# Mutating a nanobody against a Burkholderia glumae DUF7668 protein

The target was a DUF7668 domain-containing protein from Burkholderia glumae.

Target sequence: MTNADIKSAVSEIVSLLAREDFDALDRRGTLAAGSKESLKNFVADYLRGARRLSMPPPSTYDELDVYETPEPQRRRVDFDLWVDGERSDLTAQIYVEEAPSGTVSALLYDIRVL

Starting nanobody, numbered sequentially like the target: QVQLQESGGGLVQPGGSLRLSCAASGFKFSHYVMSWVRQAPGEGREWVSYIMKIGNRAYYADSVKGRFTIARDNVKNTLYLLMDSLKSDDTAVYYCARVKRSAENYGNLDDFDVWGQGTQVTVSS

Predicted structure:
Amino acid sequence: MTNADIKSAVSEIVSLLAREDFDALDRRGTLAAGSKESLKNFVADYLRGARRLSMPPPSTYDELDVYETPEPQRRRVDFDLWVDGERSDLTAQIYVEEAPSGTVSALLYDIRVL
Amino acid sequence: QVQLQESGGGLVQPGGSLRLSCAASGFKFSHYVMSWVRQAPGEGREWVSYIMKIGNRAYYADSVKGRFTIARDNVKNTLYLLMDSLKSDDTAVYYCARVKRSAENYGNLDDFDVWGQGTQVTVSS
Repeated sequence: MTNADIKSAVSEIVSLLAREDFDALDRRGTLAAGSKESLKNFVADYLRGARRLSMPPPSTYDELDVYETPEPQRRRVDFDLWVDGERSDLTAQIYVEEAPSGTVSALLYDIRVL
Repeated sequence: QVQLQESGGGLVQPGGSLRLSCAASGFKFSHYVMSWVRQAPGEGREWVSYIMKIGNRAYYADSVKGRFTIARDNVKNTLYLLMDSLKSDDTAVYYCARVKRSAENYGNLDDFDVWGQGTQVTVSS
């Protein structure tokens, strides 16, 4: 699994998050089962109705925070979401995994304040 | 290499004030929760305070609430501890510590993966 594969998978999820499109995230199978409403509500509570998630600068993807997991085919990426054009402490935790076939998939596991 | 270096400790009278600094290098400082920990003579280490990555939220041990202020400057890669109304019980070596990215509890000593060398604070009459 290459750095380019990780960047591509993360940017797709972050783009949907920047639009706050949890329905699209769910339809693509990129959310943990049953987590759509809890993630949506957590983000809404963080934003307090007045703020919006926004697209990060493209350079953000060149220096991703990538962590190993106990499973060698899987990496965890912590991505700080952007709010009203500024980096925030609202962090998306994304797992990126390579299947034996070589197919790369990603899961938005959680969003938390870090 | 990853480093944390504290400074600003010293001898102060009860009721006095000090500002500690911690210079960070070798890592993306603004991407980590940062903490202050202290160790009094003959005692174990005690968590004092931590501050979230962008500096917008800070948390304190009950023993220092209202007297100590944690702050960070993500442009200068520096963590601060502003200590007011100092007491003899505050006498300790103060350590700057980086919280692990895997941590689920930011006040737990087991969740710090980088430590500074410490700076001595002595509060005596």

All structures, and the binding outcomes drawn from them, were computed rather than measured.

## CDR2 and the target's 87–91 stretch

The first candidate was K53H+R57Y+E104Y. Binder K53 formed a salt bridge with target D80, hydrogen-bonded to T91 and lay against D89 and L114, near the like-charged R87. Binder R57 paired with target D89, while E104 grazed target R112. The predicted verdict was detrimental. The candidate could not be placed reliably on the target, but removing two salt-bridging side chains was a plausible cost.

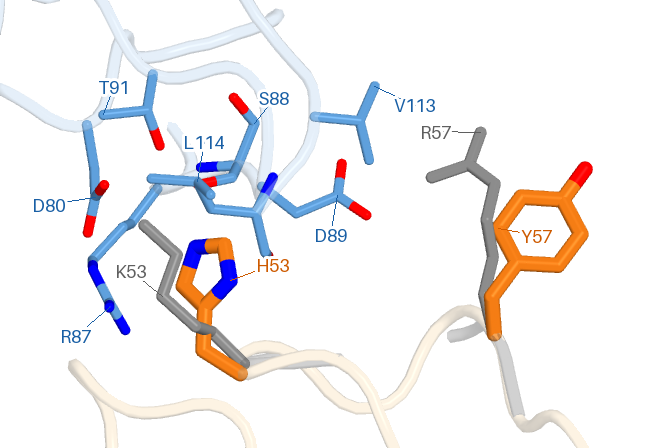
K53H and R57Y are overlaid on the earlier pose near target D80 and D89, with old side chains gray, new ones orange and target residues blue. Dashes in these pictures mark polar contacts in a single prediction; the text counts only contacts that most of the models share.

M52L+K53R+S102D changed the same lysine, along with M52, which rested on target V113 and L114, and S102, which brushed target R76. The modelled interaction lost strength against the incumbent, still the starting design. Position 53 stayed positive, and no dependable structure emerged to explain the loss.

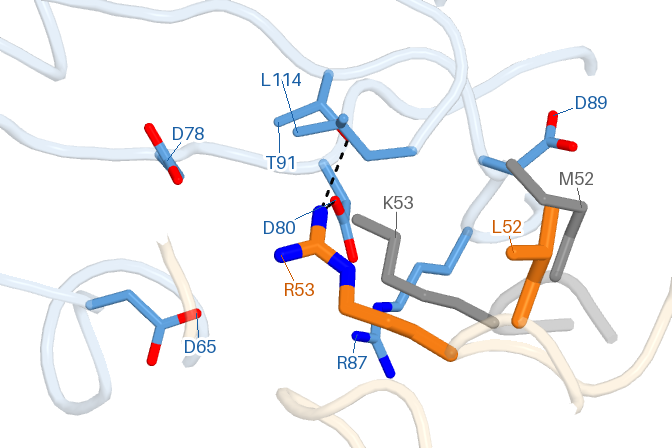
K53R and M52L are shown with target D80, D89 and L114.

S30Q+K53E+A103D reversed the charge at 53 and replaced two residues that hydrogen-bonded through their backbones, S30 to target R87 and A103 to target R112. The candidate lost predicted affinity. Its placement was uncertain, though a glutamate would probably be repelled by target D80 and D89.

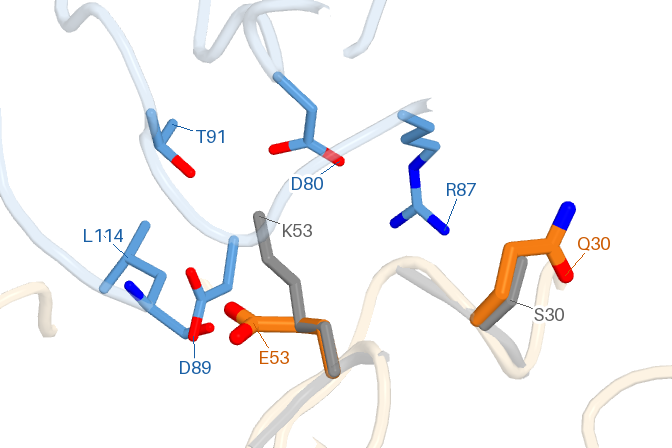
K53E and S30Q are overlaid on the earlier pose near target D80 and R87.

M52L+K53R+I54F altered three consecutive CDR2 residues, including I54, which leaned on target S88. Its computed binding trailed the incumbent's. With the new contacts unresolved, no one mutation could be blamed.

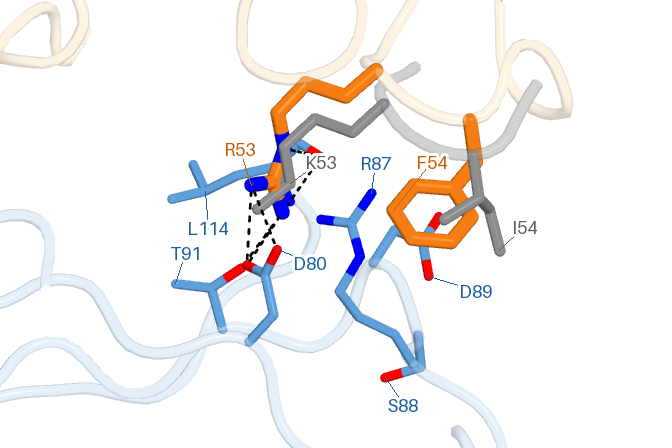
K53R and I54F appear beside target D80, S88 and D89.

## CDR1, its neighboring loops and the target's aspartates

H31R+G55S replaced a histidine that hydrogen-bonded to target D65 and a glycine with no lasting contact. Swapped into the incumbent, the pair was predicted to impair binding. Arginine generally suits an aspartate partner, but no trustworthy pose showed whether they met.

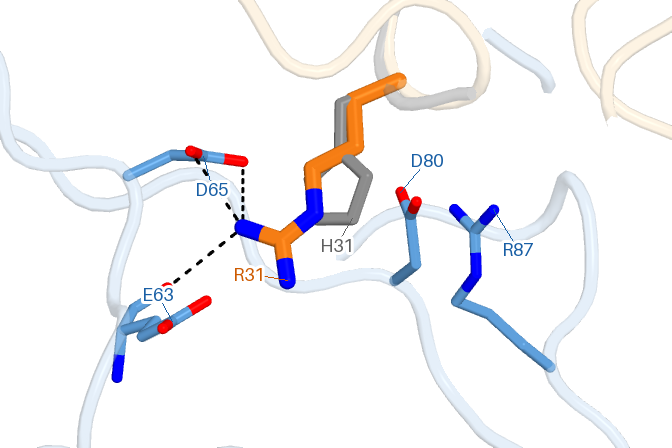
H31R is shown with target E63 and D65.

I54F+K100S enlarged the side chain on target S88 and removed a CDR3 lysine that had no stable target partner. The computed effect was detrimental, for reasons the uncertain structure did not reveal.

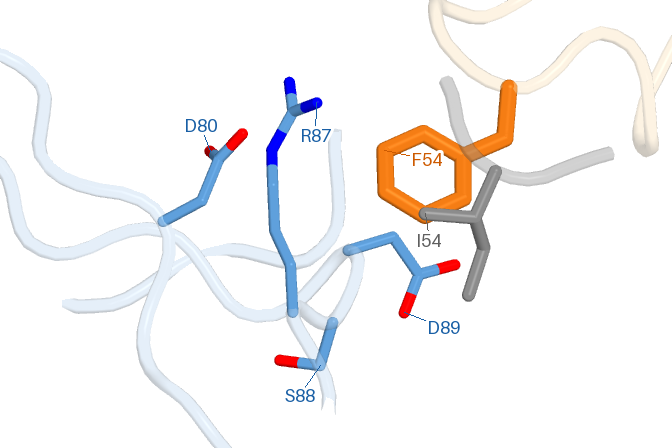
I54F appears beside target R87, S88 and D89.

H31R+K53R+R57V changed the binder's partners for target D65, D80 and D89, respectively. The predicted interaction was weaker than the incumbent's. The geometry was unsettled, but valine could not keep the salt bridge to target D89, which may have contributed.

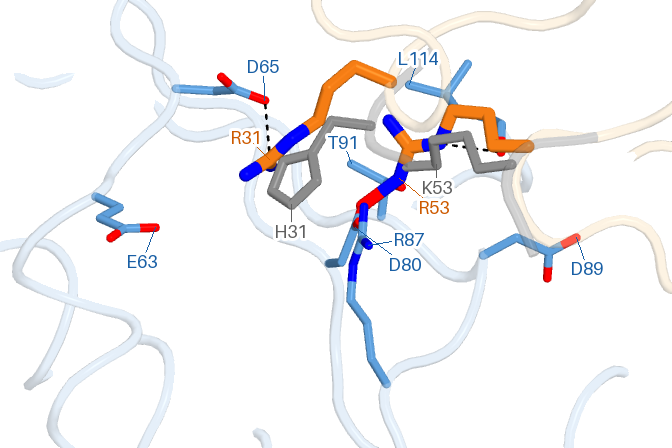
K53R and H31R are drawn with target D65 and D80.

M52I+I54D put a branched side chain where methionine met target V113 and L114, and an acid where isoleucine met target S88. Modelled affinity fell. No clear pose resulted, although added negative charge near target D89 was a possible penalty.

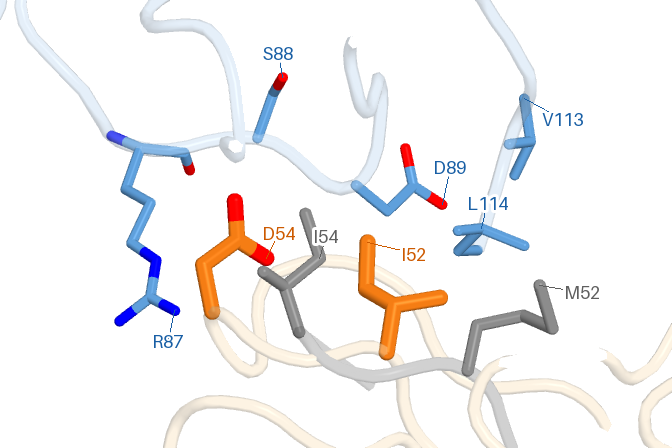
M52I and I54D are shown with target S88, D89 and L114.

K28R+K53Q+R101I changed three salt-bridging residues. K28 held target D65 and the backbone of E63, K53 held target D80, and R101 paired with target D78 while lying against Y67. Predicted binding fell short of the incumbent's. The new contacts were unknown, but neutralizing two partners of target aspartates probably hurt.

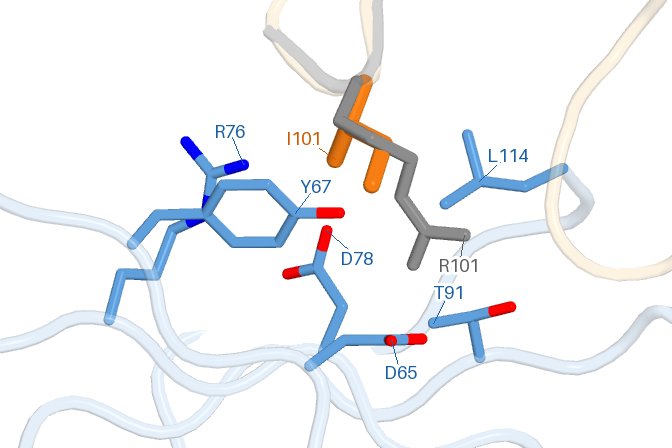
R101I is overlaid on the earlier pose near target Y67 and D78.

S30N+F112I replaced the serine whose backbone bonded to target R87, and binder F112, which made no consistent target contact. Introduced into the incumbent, the mutations impaired computed binding. The complex was too uncertain to say why.

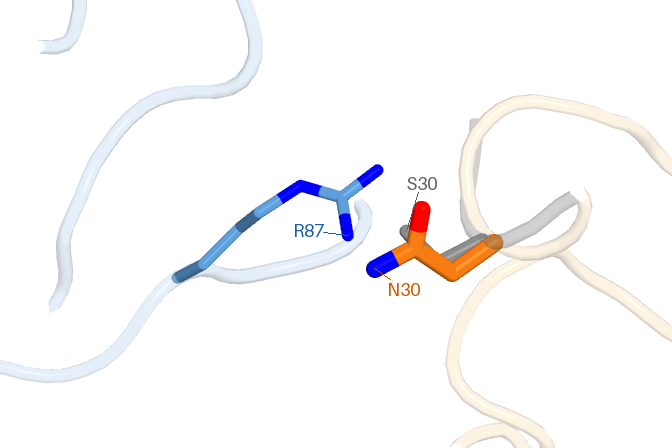
S30N appears beside target R87.

S30D+M52L+K53R placed an acid near target R87 and again changed the two CDR2 residues resting on target L114. The predicted verdict was unfavorable. No reliable model showed whether the new aspartate found the arginine.

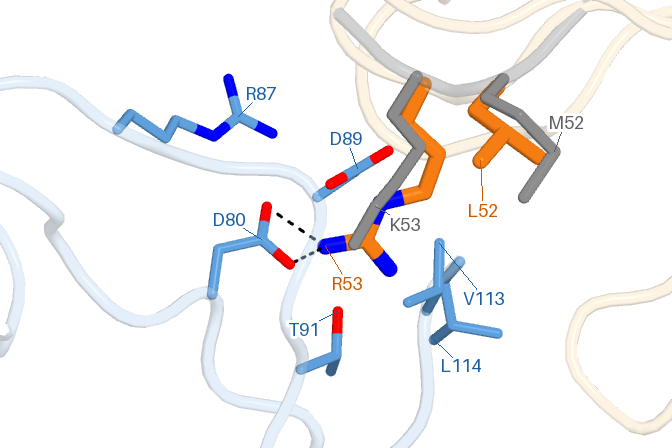
K53R and M52L are drawn with target D80, V113 and L114.

H31N+A103Q shortened the side chain bonded to target D65 and lengthened the residue whose backbone bonded to target R112. The modelled interaction weakened. Asparagine may have reached the aspartate less well, though no firm pose supported that guess.

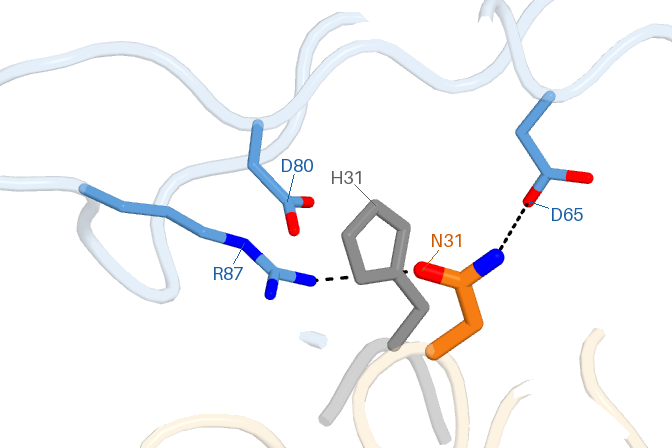
H31N is shown with target D65 and R87.

H31R+K53R put arginine at the positions that contacted target D65 and D80. The candidate lost computed affinity and had no well-defined placement, so the starting design remained the incumbent. Matching charges was apparently not sufficient.

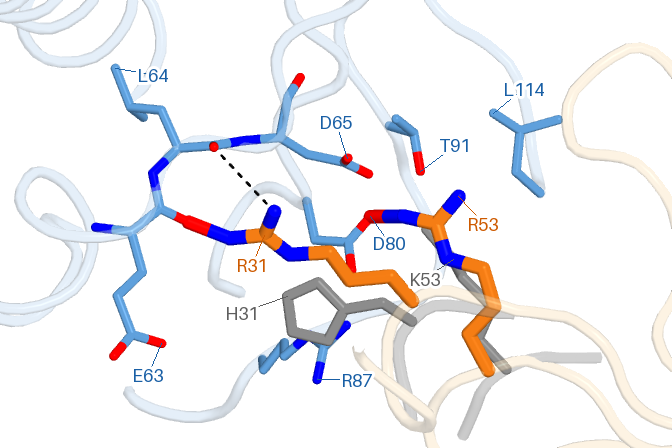
K53R and H31R appear with target D65, D80 and R87.

H31R+I54F changed the histidine bonded to target D65 and the isoleucine on target S88. Its predicted binding surpassed the incumbent's, and both mutations were carried forward.

R31 lay against target D65 and formed a salt bridge with it, while F54 spread across target R87, S88 and D89. Elsewhere, binder R57 gained contact with target V113, and the R101 backbone bonded to target Y67. Binder K28 lost its links to target E63 and D65, and S30 lost its bond to target R87. Arginine seemed to take over the aspartate from K28 while the broad ring covered more of the target loop. Each mutation had appeared in losing candidates, so the benefit may have depended on their pairing.

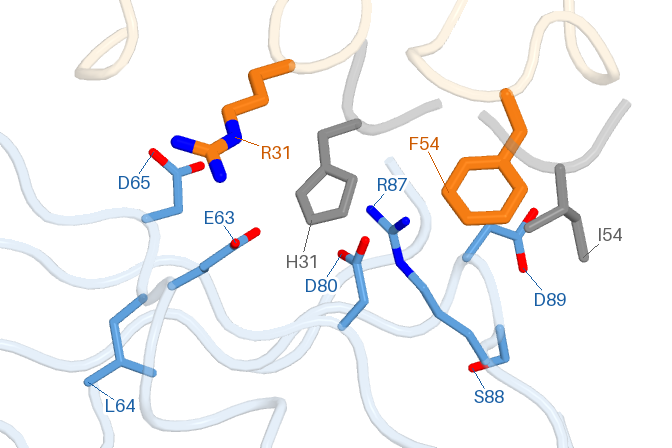
I54F and H31R are shown with target D65, R87, S88 and D89.

## CDR2 between target D89 and L114

M52L+K53R+G55S was made on the new incumbent. There, M52 touched target L114, and K53 paired with target D80 while meeting L114 through packing and a backbone hydrogen bond. G55 had no regular partner. Swapped in, the three mutations boosted predicted binding and were kept.

The binder shifted on the target. L52 touched target D89 and L114. R53 retained the lysine's contacts and added hydrogen bonds to target D89, T91 and the L114 backbone. S55 bonded to target D89 through both side chain and backbone, joined by the backbone of F54. Binder V33 gained contact with target L114, and the R101 backbone with target R112. In exchange, N56 and R57 released target D89, and R57 left target V113.

The likely gain was a denser hydrogen-bond network around target D89, since a carboxylate can accept bonds from several donors at once. M52L+K53R had been part of three losing candidates, suggesting that it needed support from S55, R31 or F54 in some combination.

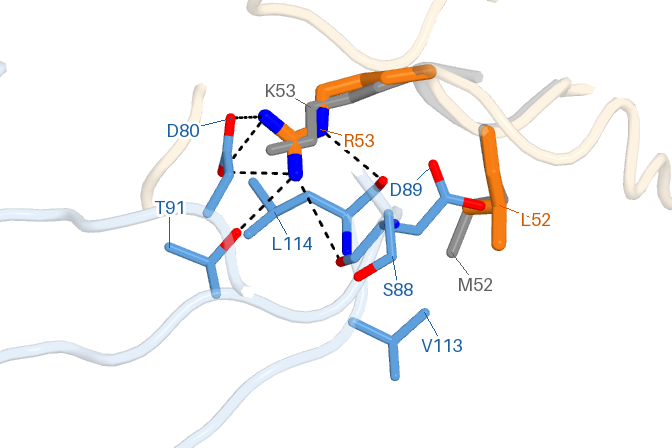
K53R and M52L are shown near target D80, D89 and L114, with the old binder overlaid on the new pose.

## CDR3 and the target's strands

N56G+S102D replaced an asparagine that no longer held the target and a serine that now only skimmed target R112. The computed verdict was beneficial, and this candidate became the incumbent. D102 formed a salt bridge with target R76, whereas G56 made no persistent contact. The new charge pair was the simplest explanation, although glycine might also have eased the CDR2 turn.

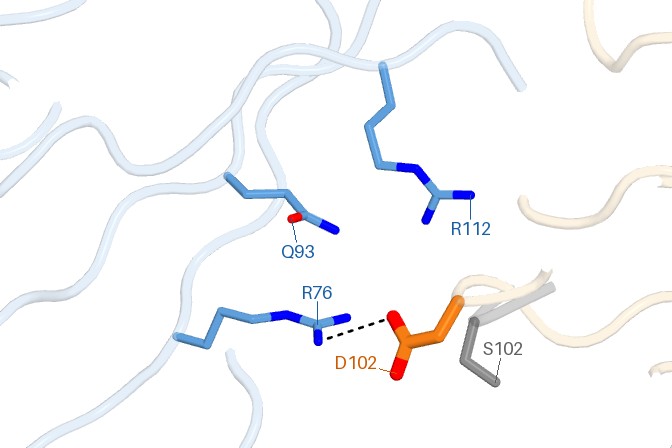
S102D is drawn with target R76, Q93 and R112.

R101N+A103P+Y106F changed three CDR3 contacts. R101 paired with target D78 and lay against L114, close to the like-charged R76. The backbones of R101 and A103 bonded to target R112, and Y106 bonded to the target V113 backbone while resting on L114. The predicted interaction was far weaker, and the incumbent stayed. No credible pose emerged, but asparagine could not preserve the salt bridge, and proline, which is rigid and lacks a backbone NH, may have disrupted bonding to target R112.

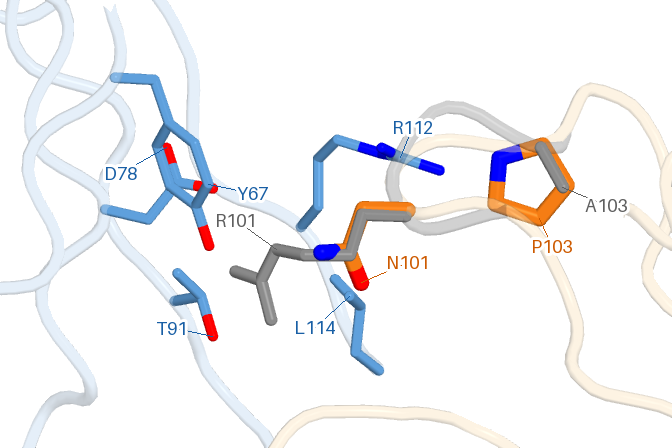
R101N and A103P are overlaid on the earlier pose near target D78 and R112.

S30N+K100S+Y106F changed two residues then lacking steady contacts, plus the tyrosine on target V113 and L114. The candidate gained predicted affinity and replaced the incumbent. N30 only grazed target R87, and S100 had no lasting partner. F106 stayed on target L114 without the bond to V113, and binder R53 lost its bond to target T91. These contacts did not explain the gain, but they suggested that the tyrosine hydroxyl was dispensable.

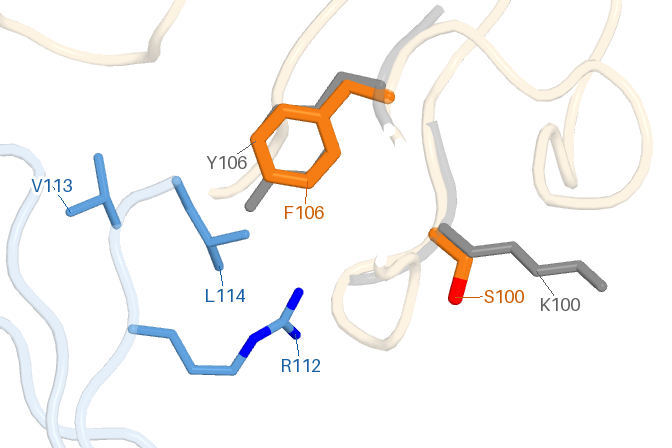
Y106F and K100S are shown with target R112, V113 and L114.

## The whole interface

That candidate was the best overall, with a confidently modelled interface and predicted binding far better than the start. It carried S30N+H31R+M52L+K53R+I54F+G55S+N56G+K100S+S102D+Y106F.

Final sequence: QVQLQESGGGLVQPGGSLRLSCAASGFKFNRYVMSWVRQAPGEGREWVSYILRFSGRAYYADSVKGRFTIARDNVKNTLYLLMDSLKSDDTAVYYCARVSRDAENFGNLDDFDVWGQGTQVTVSS

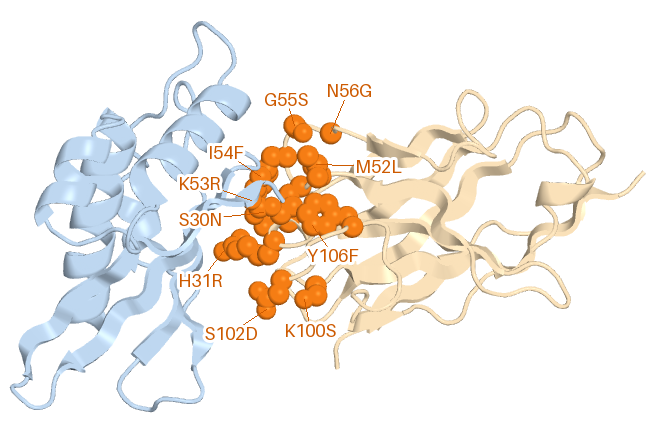
The final complex is shown with the target pale blue, the binder pale orange and the mutated side chains as orange spheres.

The predictions favored positive side chains facing the target's aspartates: binder K28 and R31 at target D65, R53 at target D80, and R101 at target D78. They also favored an acid at binder position 102, opposite target R76. Target L114 drew nonpolar packing from binder V33, L52 and F106. The target's 87–89 loop suited an aromatic ring at binder position 54 and a small hydrogen-bond donor at 55, while the backbones of binder residues 53–55 held target D89 and those of 101 and 103 held target R112.

The predictions disfavored candidates that removed the positive charge at binder position 53 or 101, put an acid at 53 or 54, or placed proline or a larger side chain at 103. No mutation was tested alone, so these preferences were inferred from combinations. Nearly every retained mutation also appeared in a losing candidate, which argued for judging each side chain together with its neighbors.